# Fitting a nanobody to a surface of rings, methionines and acids

A hydrophobic patch with charged neighbours poses a chemical problem: a binder must cover the greasy side chains while leaving nearby polar groups with partners or water. The site studied here mixed phenylalanine, tyrosine and methionine with acidic residues and an arginine. It belonged to a bacterial Activator of Hsp90 ATPase homologue 1/2-like C-terminal domain-containing protein.

Target sequence: MPTQHFDILIQAPRERVWTTMLQSPTYEQWTSAFCEGSQFEGSWKAGDAIRFLDPGGNGMVSEIAEHRPAEFVSIRHLGFIENGREDTTSDAVRAWAPCFENYTFTDEGGGTRLRIDLDAFGGYEDMMARLWPPALDKLKRLCEGTN

Starting nanobody: QVQLVESGGGLVQAGGSLRLSCAVSGRSVSKFTMGWFRQAPGKEREFVAGISRSIGLPYVADSAKGRFTISRDNAKNSVYLQMDSLKPEDTALYYCAASESQFVFFIILEGRYKYWGQGTQVTVSS

Co-folded model of the target and the binder:
């Protein structure tokens, strides 16, 4: 099963990159590359449910498979949310679910190498390849204090 | 009342070009993810191209990549599909559709579009 990979070197300690990436309000800022007003509801702790939402209540229903602070987080995406209603069973969901989105944070030259590993799911690979690099650039700017 | 009206279809020879227009009334086009779908005779309706509401990301189906371009003009409240290098296989009724969702994964999903136009016929002769 092919996996997409993205990475970026951020000139900040892992703990700063972790916090900036996963907490409000900076979460909404860097994820605006995917959708203006994107948010999360729930918890990043292992075993917890988490929902990723646009302002209209559409998005992803997920759970956290692993959580190692400032080192690693693994998100297991289970389905879509449409107008607040979870969909884990439709043909549109069965085409890709479940899939993993993993973030790895390692020290590199006084900064952080952030790696994104995303399970490829049919029909969306090109979209992800176009959206992740600008999103990571926004995260970098936030972490380095240029915003 | 939101309405979508397609225009610009017609008969064209293979290798030719057409530009389809979708005029939106009732609300700003900027409030919608906009999509183009097509249905050839005897086939199911399929996604052709879309442009996301939030970031304006254009996305084109594999069958049309490199040949078709989608664009949005907020001032004219319209969406366009530029179709170049047309093939007989592109013959179909082309529909404009609109969705209030900003979620990018819904852009290719026909069932997530709330408003639909009547369609405009494109016929590509060999």

All structures and binding effects below were computed, and would need experiments to confirm them. Numbering runs sequentially along each chain and follows no antibody scheme.

The nanobody began with CDR3 spread across target M60, F80 and Y124, and CDR2 beside the helical residues M127, R130 and L131. Each step made swaps in the best binder so far, the incumbent, and was judged against it.

## Step 1

Four swaps came together: I to Q at position 55, L to Y at 57, Y to S at 59 and F to Y at 103. In CDR2, I55 had grazed the target, L57 had rested on target R130 and L131, and Y59 had covered M127 and hydrogen-bonded to the G123 backbone. In CDR3, F103 had lain against target N58, G59, M60 and F80 and bonded to D54.

Introducing these swaps greatly lowered predicted affinity. Q55 gained a hydrogen bond to target S32, but S59 hardly reached the surface, Y57 left R130, and Y103 lost M60 and D54. Binder S54, P58 and Q102 also lost hydrogen bonds, suggesting that both loops had been unsettled.

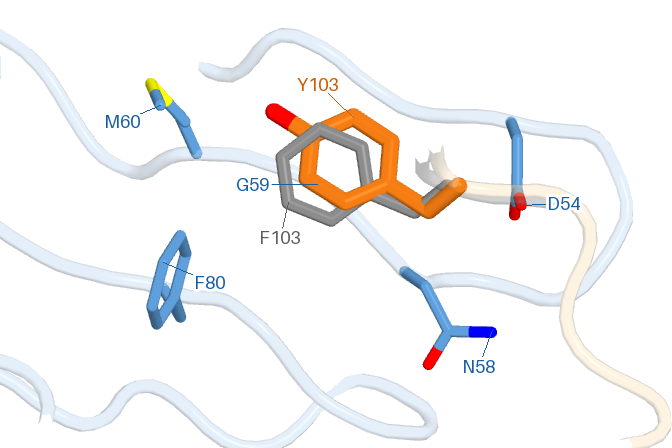
F to Y at position 103 near target D54, M60 and F80, with the old side chain gray, the new one orange and target residues blue. Each close-up shows one of several predicted models, with close polar atoms joined by dashes; the discussion ignores those that don't recur across predictions.

## Step 2

The swaps were L to P at position 57, I to W at 108 and R to W at 112. L57 had met target R130 and L131, while in CDR3 I108 had touched target Y124 and R112 had formed salt bridges with E82 and D87.

The prediction was much reduced binding. No reliable complex emerged. Lost charge pairing, bulky indoles or a proline-constrained CDR2 could each have contributed.

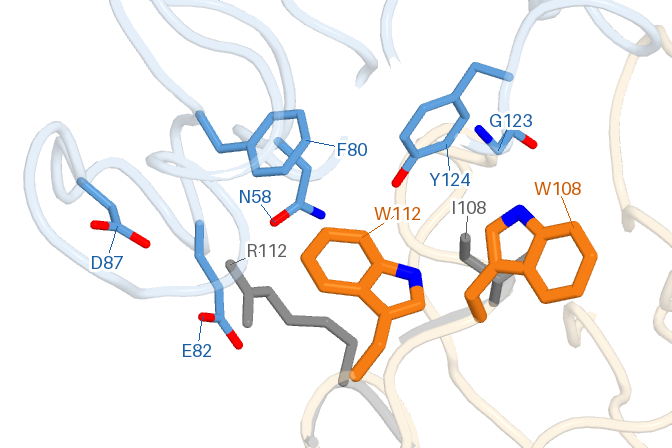
R to W at 112 and I to W at 108, laid onto the incumbent's pose near target E82, D87 and Y124.

## Step 3

The only swap was V to P at position 104, in CDR3, where valine had contacted target M127 and L131.

With proline installed, the design was a superior binder in the model and became the incumbent. P104 only brushed target F34, C35 and M127, while binder Q102 traded C35 for P55. These contacts did not explain the gain. Proline restricts the backbone, so it may have held the loop in a suitable shape.

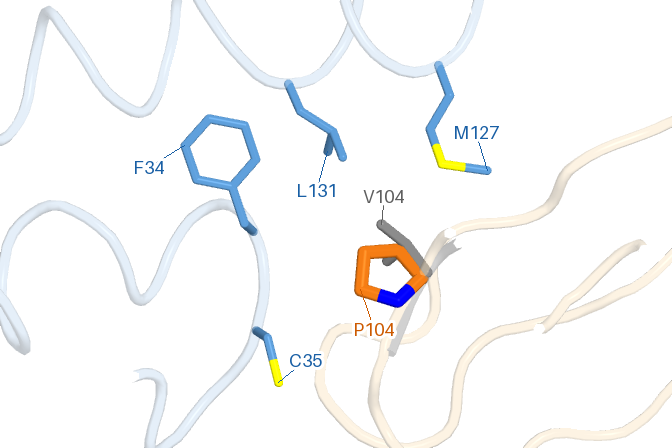
V to P at 104 beside target F34, C35, M127 and L131.

## Step 4

CDR3 received S to G at position 101, F to D at 105 and R to D at 112. S101 had skimmed target D54 and N58, and R112 had paired with E82 and D87. F105 had nestled among target M60, F80, F121, Y124, M127 and M128.

Introducing the trio sharply lowered computed affinity. The binder could not be placed with confidence. One aspartate would have faced a hydrophobic pocket and the other an acidic patch, both plausibly costly.

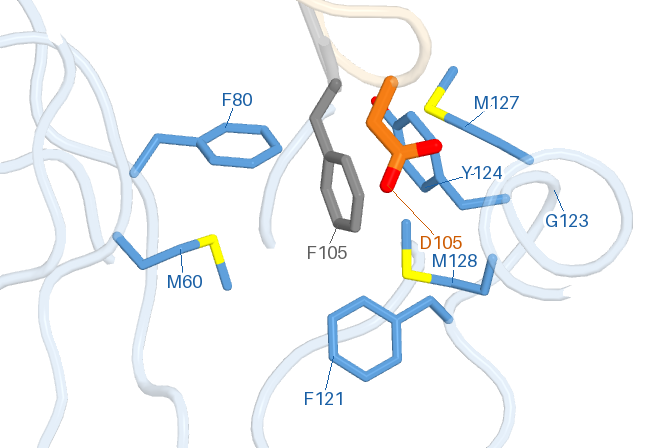
F to D at 105, laid onto the incumbent's pose among target M60, F80, F121 and Y124.

## Step 5

This step combined S to D at position 54, S to D at 101 and F to R at 103. In CDR2, S54 had hydrogen-bonded to the target E36 backbone. S101 had sat near target D54, and F103 against M60 and F80.

Binding was predicted to fall steeply, and the model found no dependable arrangement. The new acids may have repelled target E36 and D54, and arginine may have replaced the nonpolar ring poorly.

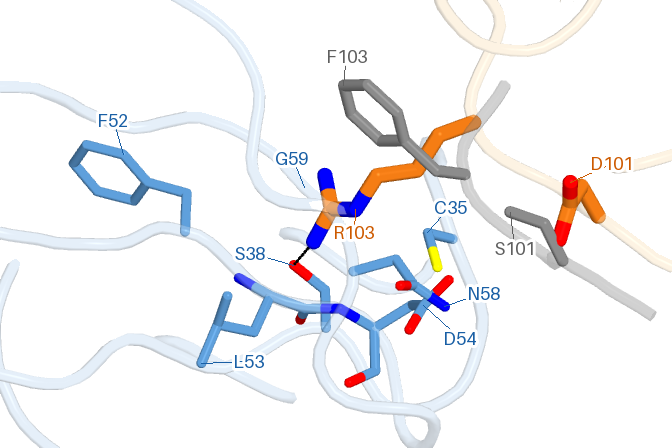
F to R at 103 and S to D at 101 near target D54, N58 and G59.

## Step 6

The swaps were F to Y at position 105, I to L at 108 and R to K at 112. The old residues had respectively filled the pocket by target F121, touched Y124, and paired with E82 and D87.

With these installed, the design was a roughly equivalent binder by prediction, and the incumbent stayed. Y105 kept most pocket contacts and the hydrogen bond to target Y124, L108 added G123, and K112 retained E82 without D87. Preserving ring, grease and charge apparently sufficed.

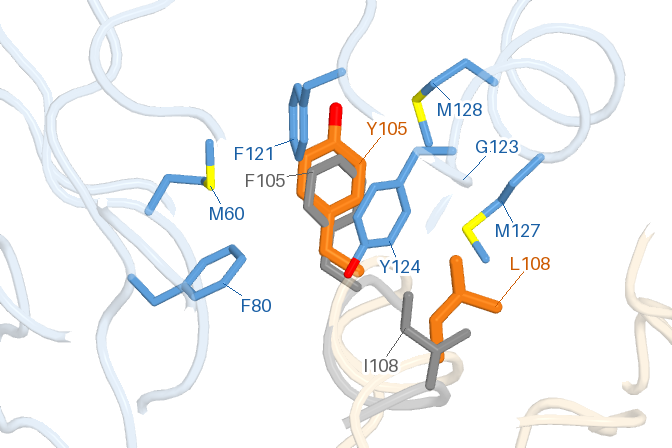
F to Y at 105 and I to L at 108 near target F80, F121, G123 and Y124.

## Step 7

Here P to K at position 104 joined F to Y at 105, I to M at 108 and R to K at 112. P104 had lightly touched target F34, C35 and M127. The others had met the pocket, Y124 and the acidic patch.

Introducing this set lowered modelled affinity. K104 reached target M127 and M128, but binder S54, Y59 and Q102 lost hydrogen bonds. Since step 6 had tolerated the swaps at 105 and 112, suspicion fell mainly on replacing rigid proline with a charge beside methionines, though M108 was also new.

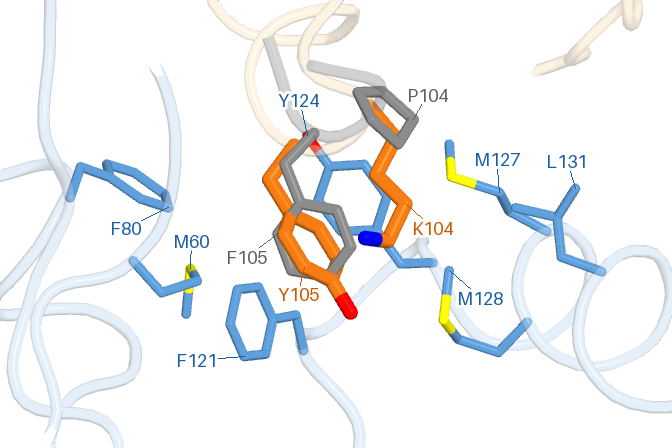
F to Y at 105 and P to K at 104 near target Y124, M127 and M128.

## Step 8

The swaps were L to F at position 57, F to Y at 105, I to L at 107 and R to K at 112. L57 had leaned on target R130 and L131, and I107 in CDR3 had scarcely met M127. F105 had occupied the pocket, and R112 the acidic patch.

The prediction was enhanced binding, and all four were carried forward. F57 added target M127 to its contacts, L107 settled onto the same methionine, and binder P104 engaged target F34. Y105 and K112 behaved as in step 6, so better coverage of M127 was a likely, though unisolated, cause.

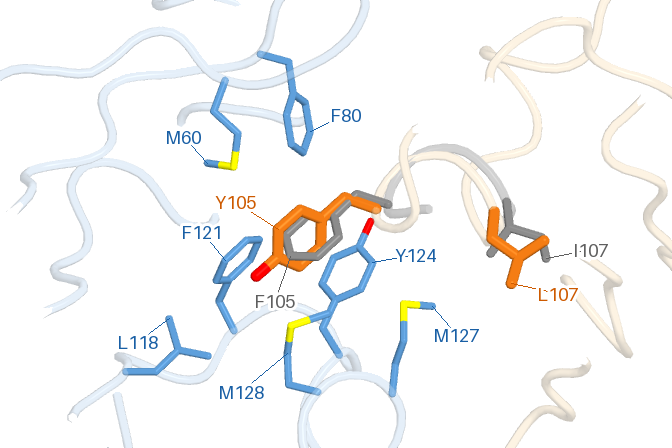
F to Y at 105 and I to L at 107 near target F121, Y124 and M127.

## Step 9

This step made P to N at position 58, Y to R at 105 and L to I at 107. The backbone of P58, in CDR2, had hydrogen-bonded to target R130. Y105 had filled the pocket, and L107 had covered target M127.

With these installed, the design was expected to be a far inferior binder. Most contacts survived, although R105 lost target M60. The likeliest cost was a charge in hydrophobic surroundings, but removing P58 may also have loosened CDR2.

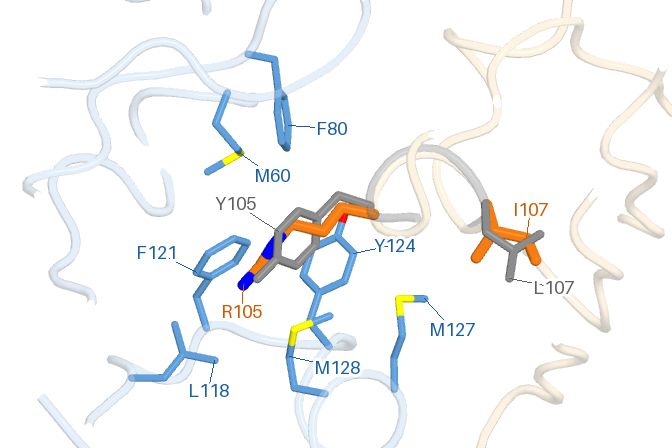
Y to R at 105 and L to I at 107 near target M60, F80, F121 and M127.

## Step 10

The single swap was K to T at position 31, a CDR1 residue with no lasting target contact.

Introducing threonine kept predicted affinity about level, and the swap was not retained. T31 also stayed clear of the target, which probably explained the indifference.

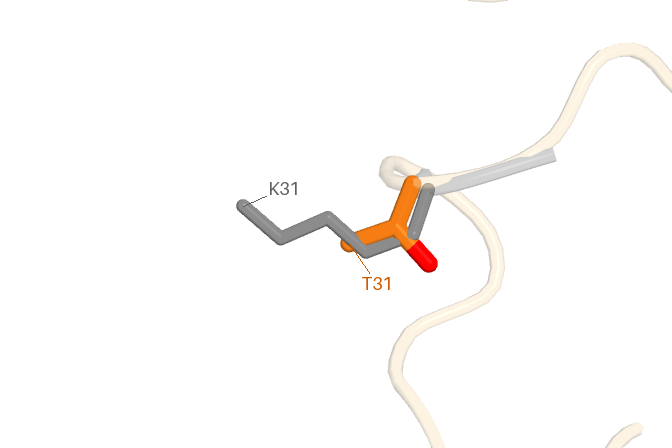
K to T at 31, with no target residue near enough to draw.

## Step 11

CDR3 took P to I at position 104, Y to A at 105, F to I at 106 and I to V at 108. P104 had touched target F34 and L131, Y105 the pocket, F106 target N58, F80 and E82, and I108 target Y124.

The computed result was much weaker binding, with no trustworthy placement. All the replacements were nonpolar, so hydrophobicity alone seemed insufficient once the aromatic rings and proline were gone.

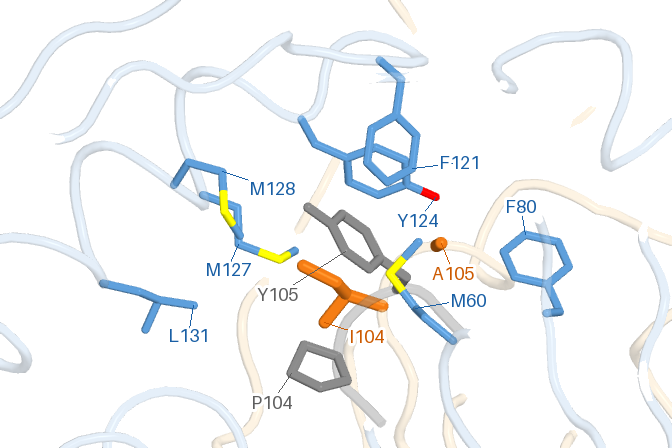
Y to A at 105 and P to I at 104 near target F80, F121, M127 and L131.

## Step 12

The CDR3 swaps were Q to N at position 102, F to L at 103, L to F at 107 and K to Q at 114. Q102 and F103 had both made backbone hydrogen bonds with target D54, and the ring had covered M60 and F80. L107 had met target M127, while K114 had no regular partner.

With these installed, the design was a far inferior binder in the model, and its position was unresolved. Shortening the side chains at 102 and 103 may have disturbed the grip around target D54, but no swap was isolated.

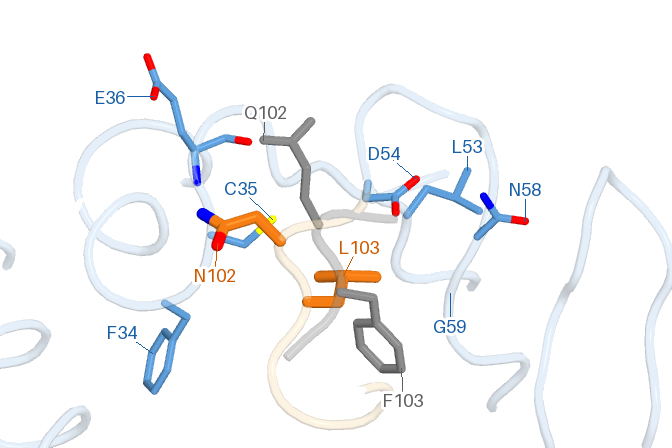
F to L at 103 and Q to N at 102 near target C35, D54 and N58.

## Step 13

The lone swap was K to D at position 112, where lysine had formed a salt bridge with target E82.

Introducing aspartate drastically lowered predicted affinity, and no convincing complex remained. Reversing the charge presumably turned attraction into repulsion, consistent with both arginine and lysine having been accommodated here.

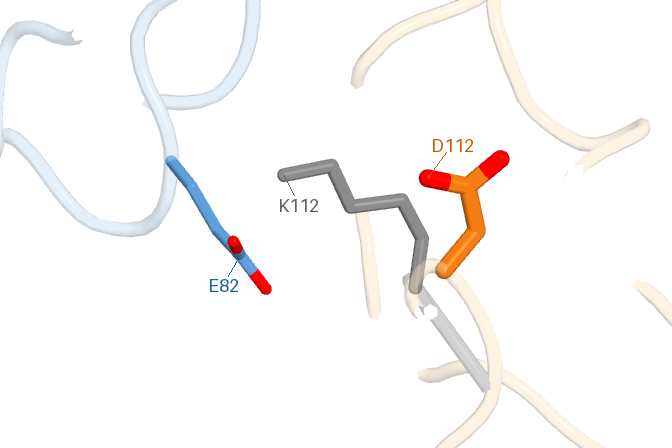
K to D at 112, laid onto the incumbent's pose beside target E82.

## Step 14

This step made only F to E at position 57. The ring had spanned target M127, R130 and L131.

The prediction was greatly reduced binding. E57 formed a salt bridge with target R130 but abandoned M127 and L131. An ion pair, which must compete with water, apparently could not repay the nonpolar cover that phenylalanine or leucine had provided.

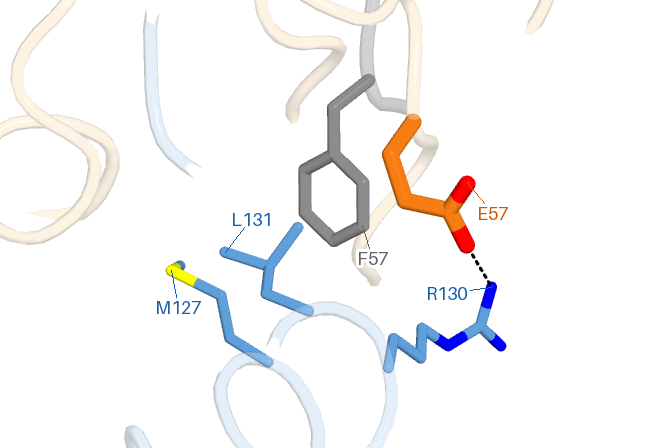
F to E at 57 beside target M127, R130 and L131.

## Step 15

The swaps were V to I at position 29, K to T at 31, F to N at 103 and I to L at 108. The CDR1 pair had lain away from the target. F103 had covered target M60 and F80 and bonded to D54, and I108 had touched Y124.

With these installed, the design was computed to be a far inferior binder. N103 made only glancing contacts, binder Y105 lost target F80, and F57 lost M127. Because T31 and L108 had been tolerated earlier and I29 stayed outside the interface, the missing ring was the probable cause.

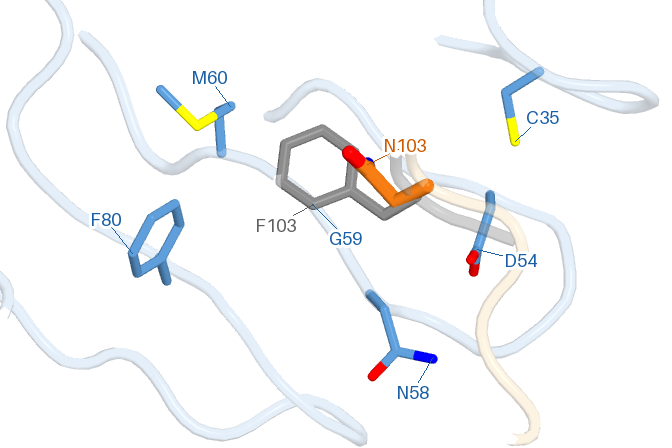
F to N at 103 near target D54, N58, M60 and F80.

## Step 16

Three leucines went in: F to L at position 57, Q to L at 102 and K to L at 112. F57 had covered target M127, R130 and L131, Q102 had met C35 and D54, and K112 had paired with E82.

Introducing them severely lowered modelled affinity, leaving no credible pose. Leucine had served at 57 originally, so the likelier trouble was placing grease beside target D54 and E82.

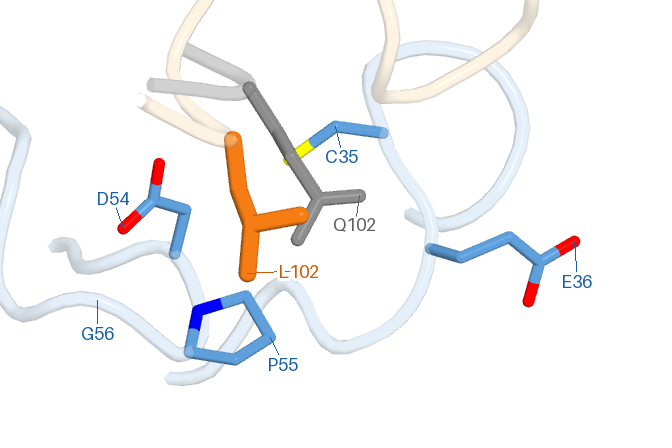
Q to L at 102, laid onto the incumbent's pose near target C35, D54 and P55.

## Step 17

The swaps were R to S at position 53 in CDR2, with S to T at 99 and G to D at 111 in CDR3. None of the old residues had consistently touched the target.

The prediction was enhanced binding, and this design became the incumbent. S53 and T99 remained out of contact, and D111 only grazed target E82. The contacts offered no explanation, though an indirect effect on loop shape was possible.

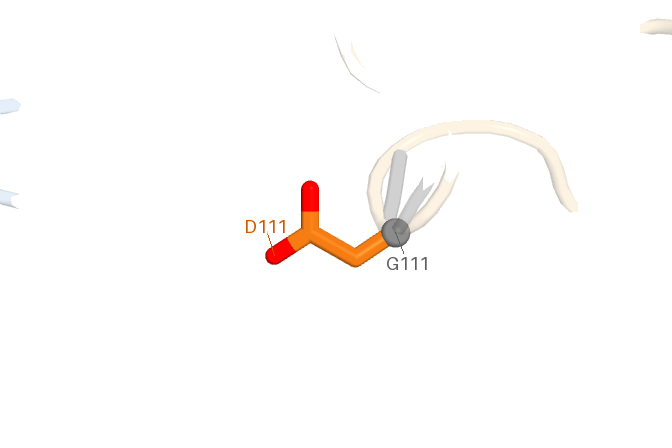
G to D at 111, with no target residue close enough to draw.

## Step 18

CDR2 received S to L at position 52 and G to D at 56, and CDR3 received I to M at 108. Only I108 had held a steady contact, with target Y124.

With these installed, the design was predicted to be a superior binder, and all three were kept. M108 stayed against target Y124 and added a backbone hydrogen bond to it, while L52 and D56 found no partners. That bond may have helped, but M108 had also appeared in the weaker step 7 design and could not take sole credit.

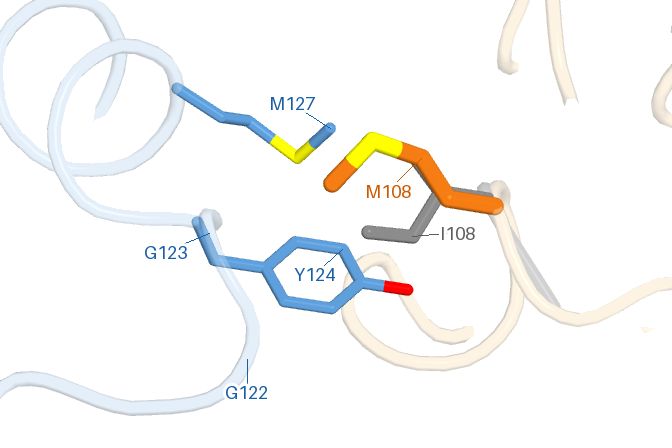
I to M at 108 near target G123, Y124 and M127.

## What this target wants from a binder

The best design came from step 18 and also carried the swaps of steps 3, 8 and 17. It was predicted to bind far better than the starting nanobody, with a confidently modelled interface.

Final nanobody: QVQLVESGGGLVQAGGSLRLSCAVSGRSVSKFTMGWFRQAPGKEREFVAGILSSIDFPYVADSAKGRFTISRDNAKNSVYLQMDSLKPEDTALYYCAATESQFPYFLMLEDKYKYWGQGTQVTVSS

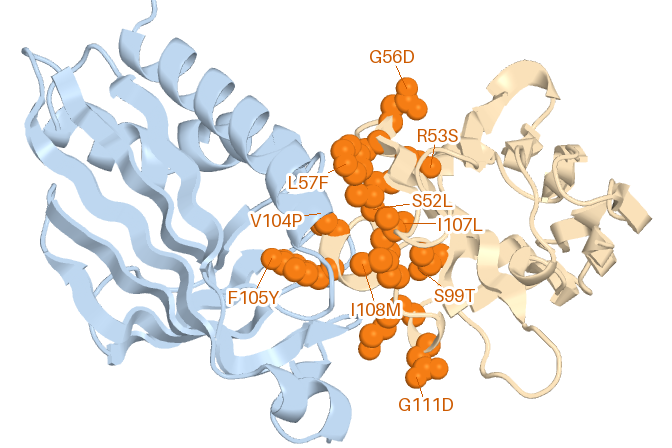
The final complex, with the target pale blue, the binder pale orange and side chains that differ from the start as orange spheres.

The predictions favored an aromatic core in CDR3: F103 against target M60 and F80, phenylalanine or tyrosine at 105 in the pocket by F121, Y124 and M128, and F106 beside F80. Proline at 104 improved on valine, perhaps by shaping the loop. Around this core they favored nonpolar cover, with binder F57 and L107 over target M127, and M108 on Y124.

At the rim, they favored a positive residue at 112 facing target E82. The best design also kept polar links from binder S101, Q102 and F103 to target D54, S54 to the E36 backbone, P58 to R130, and framework K65 to D126.

The clearest things to avoid were acids at binder positions 57 and 112, each harmful alone in the predictions. Combined swaps also argued against replacing F103, placing charges at 104 or 105, and shrinking the core rings. Overall, the predictions favored keeping the hydrophobic surface covered and matching charges at its edge.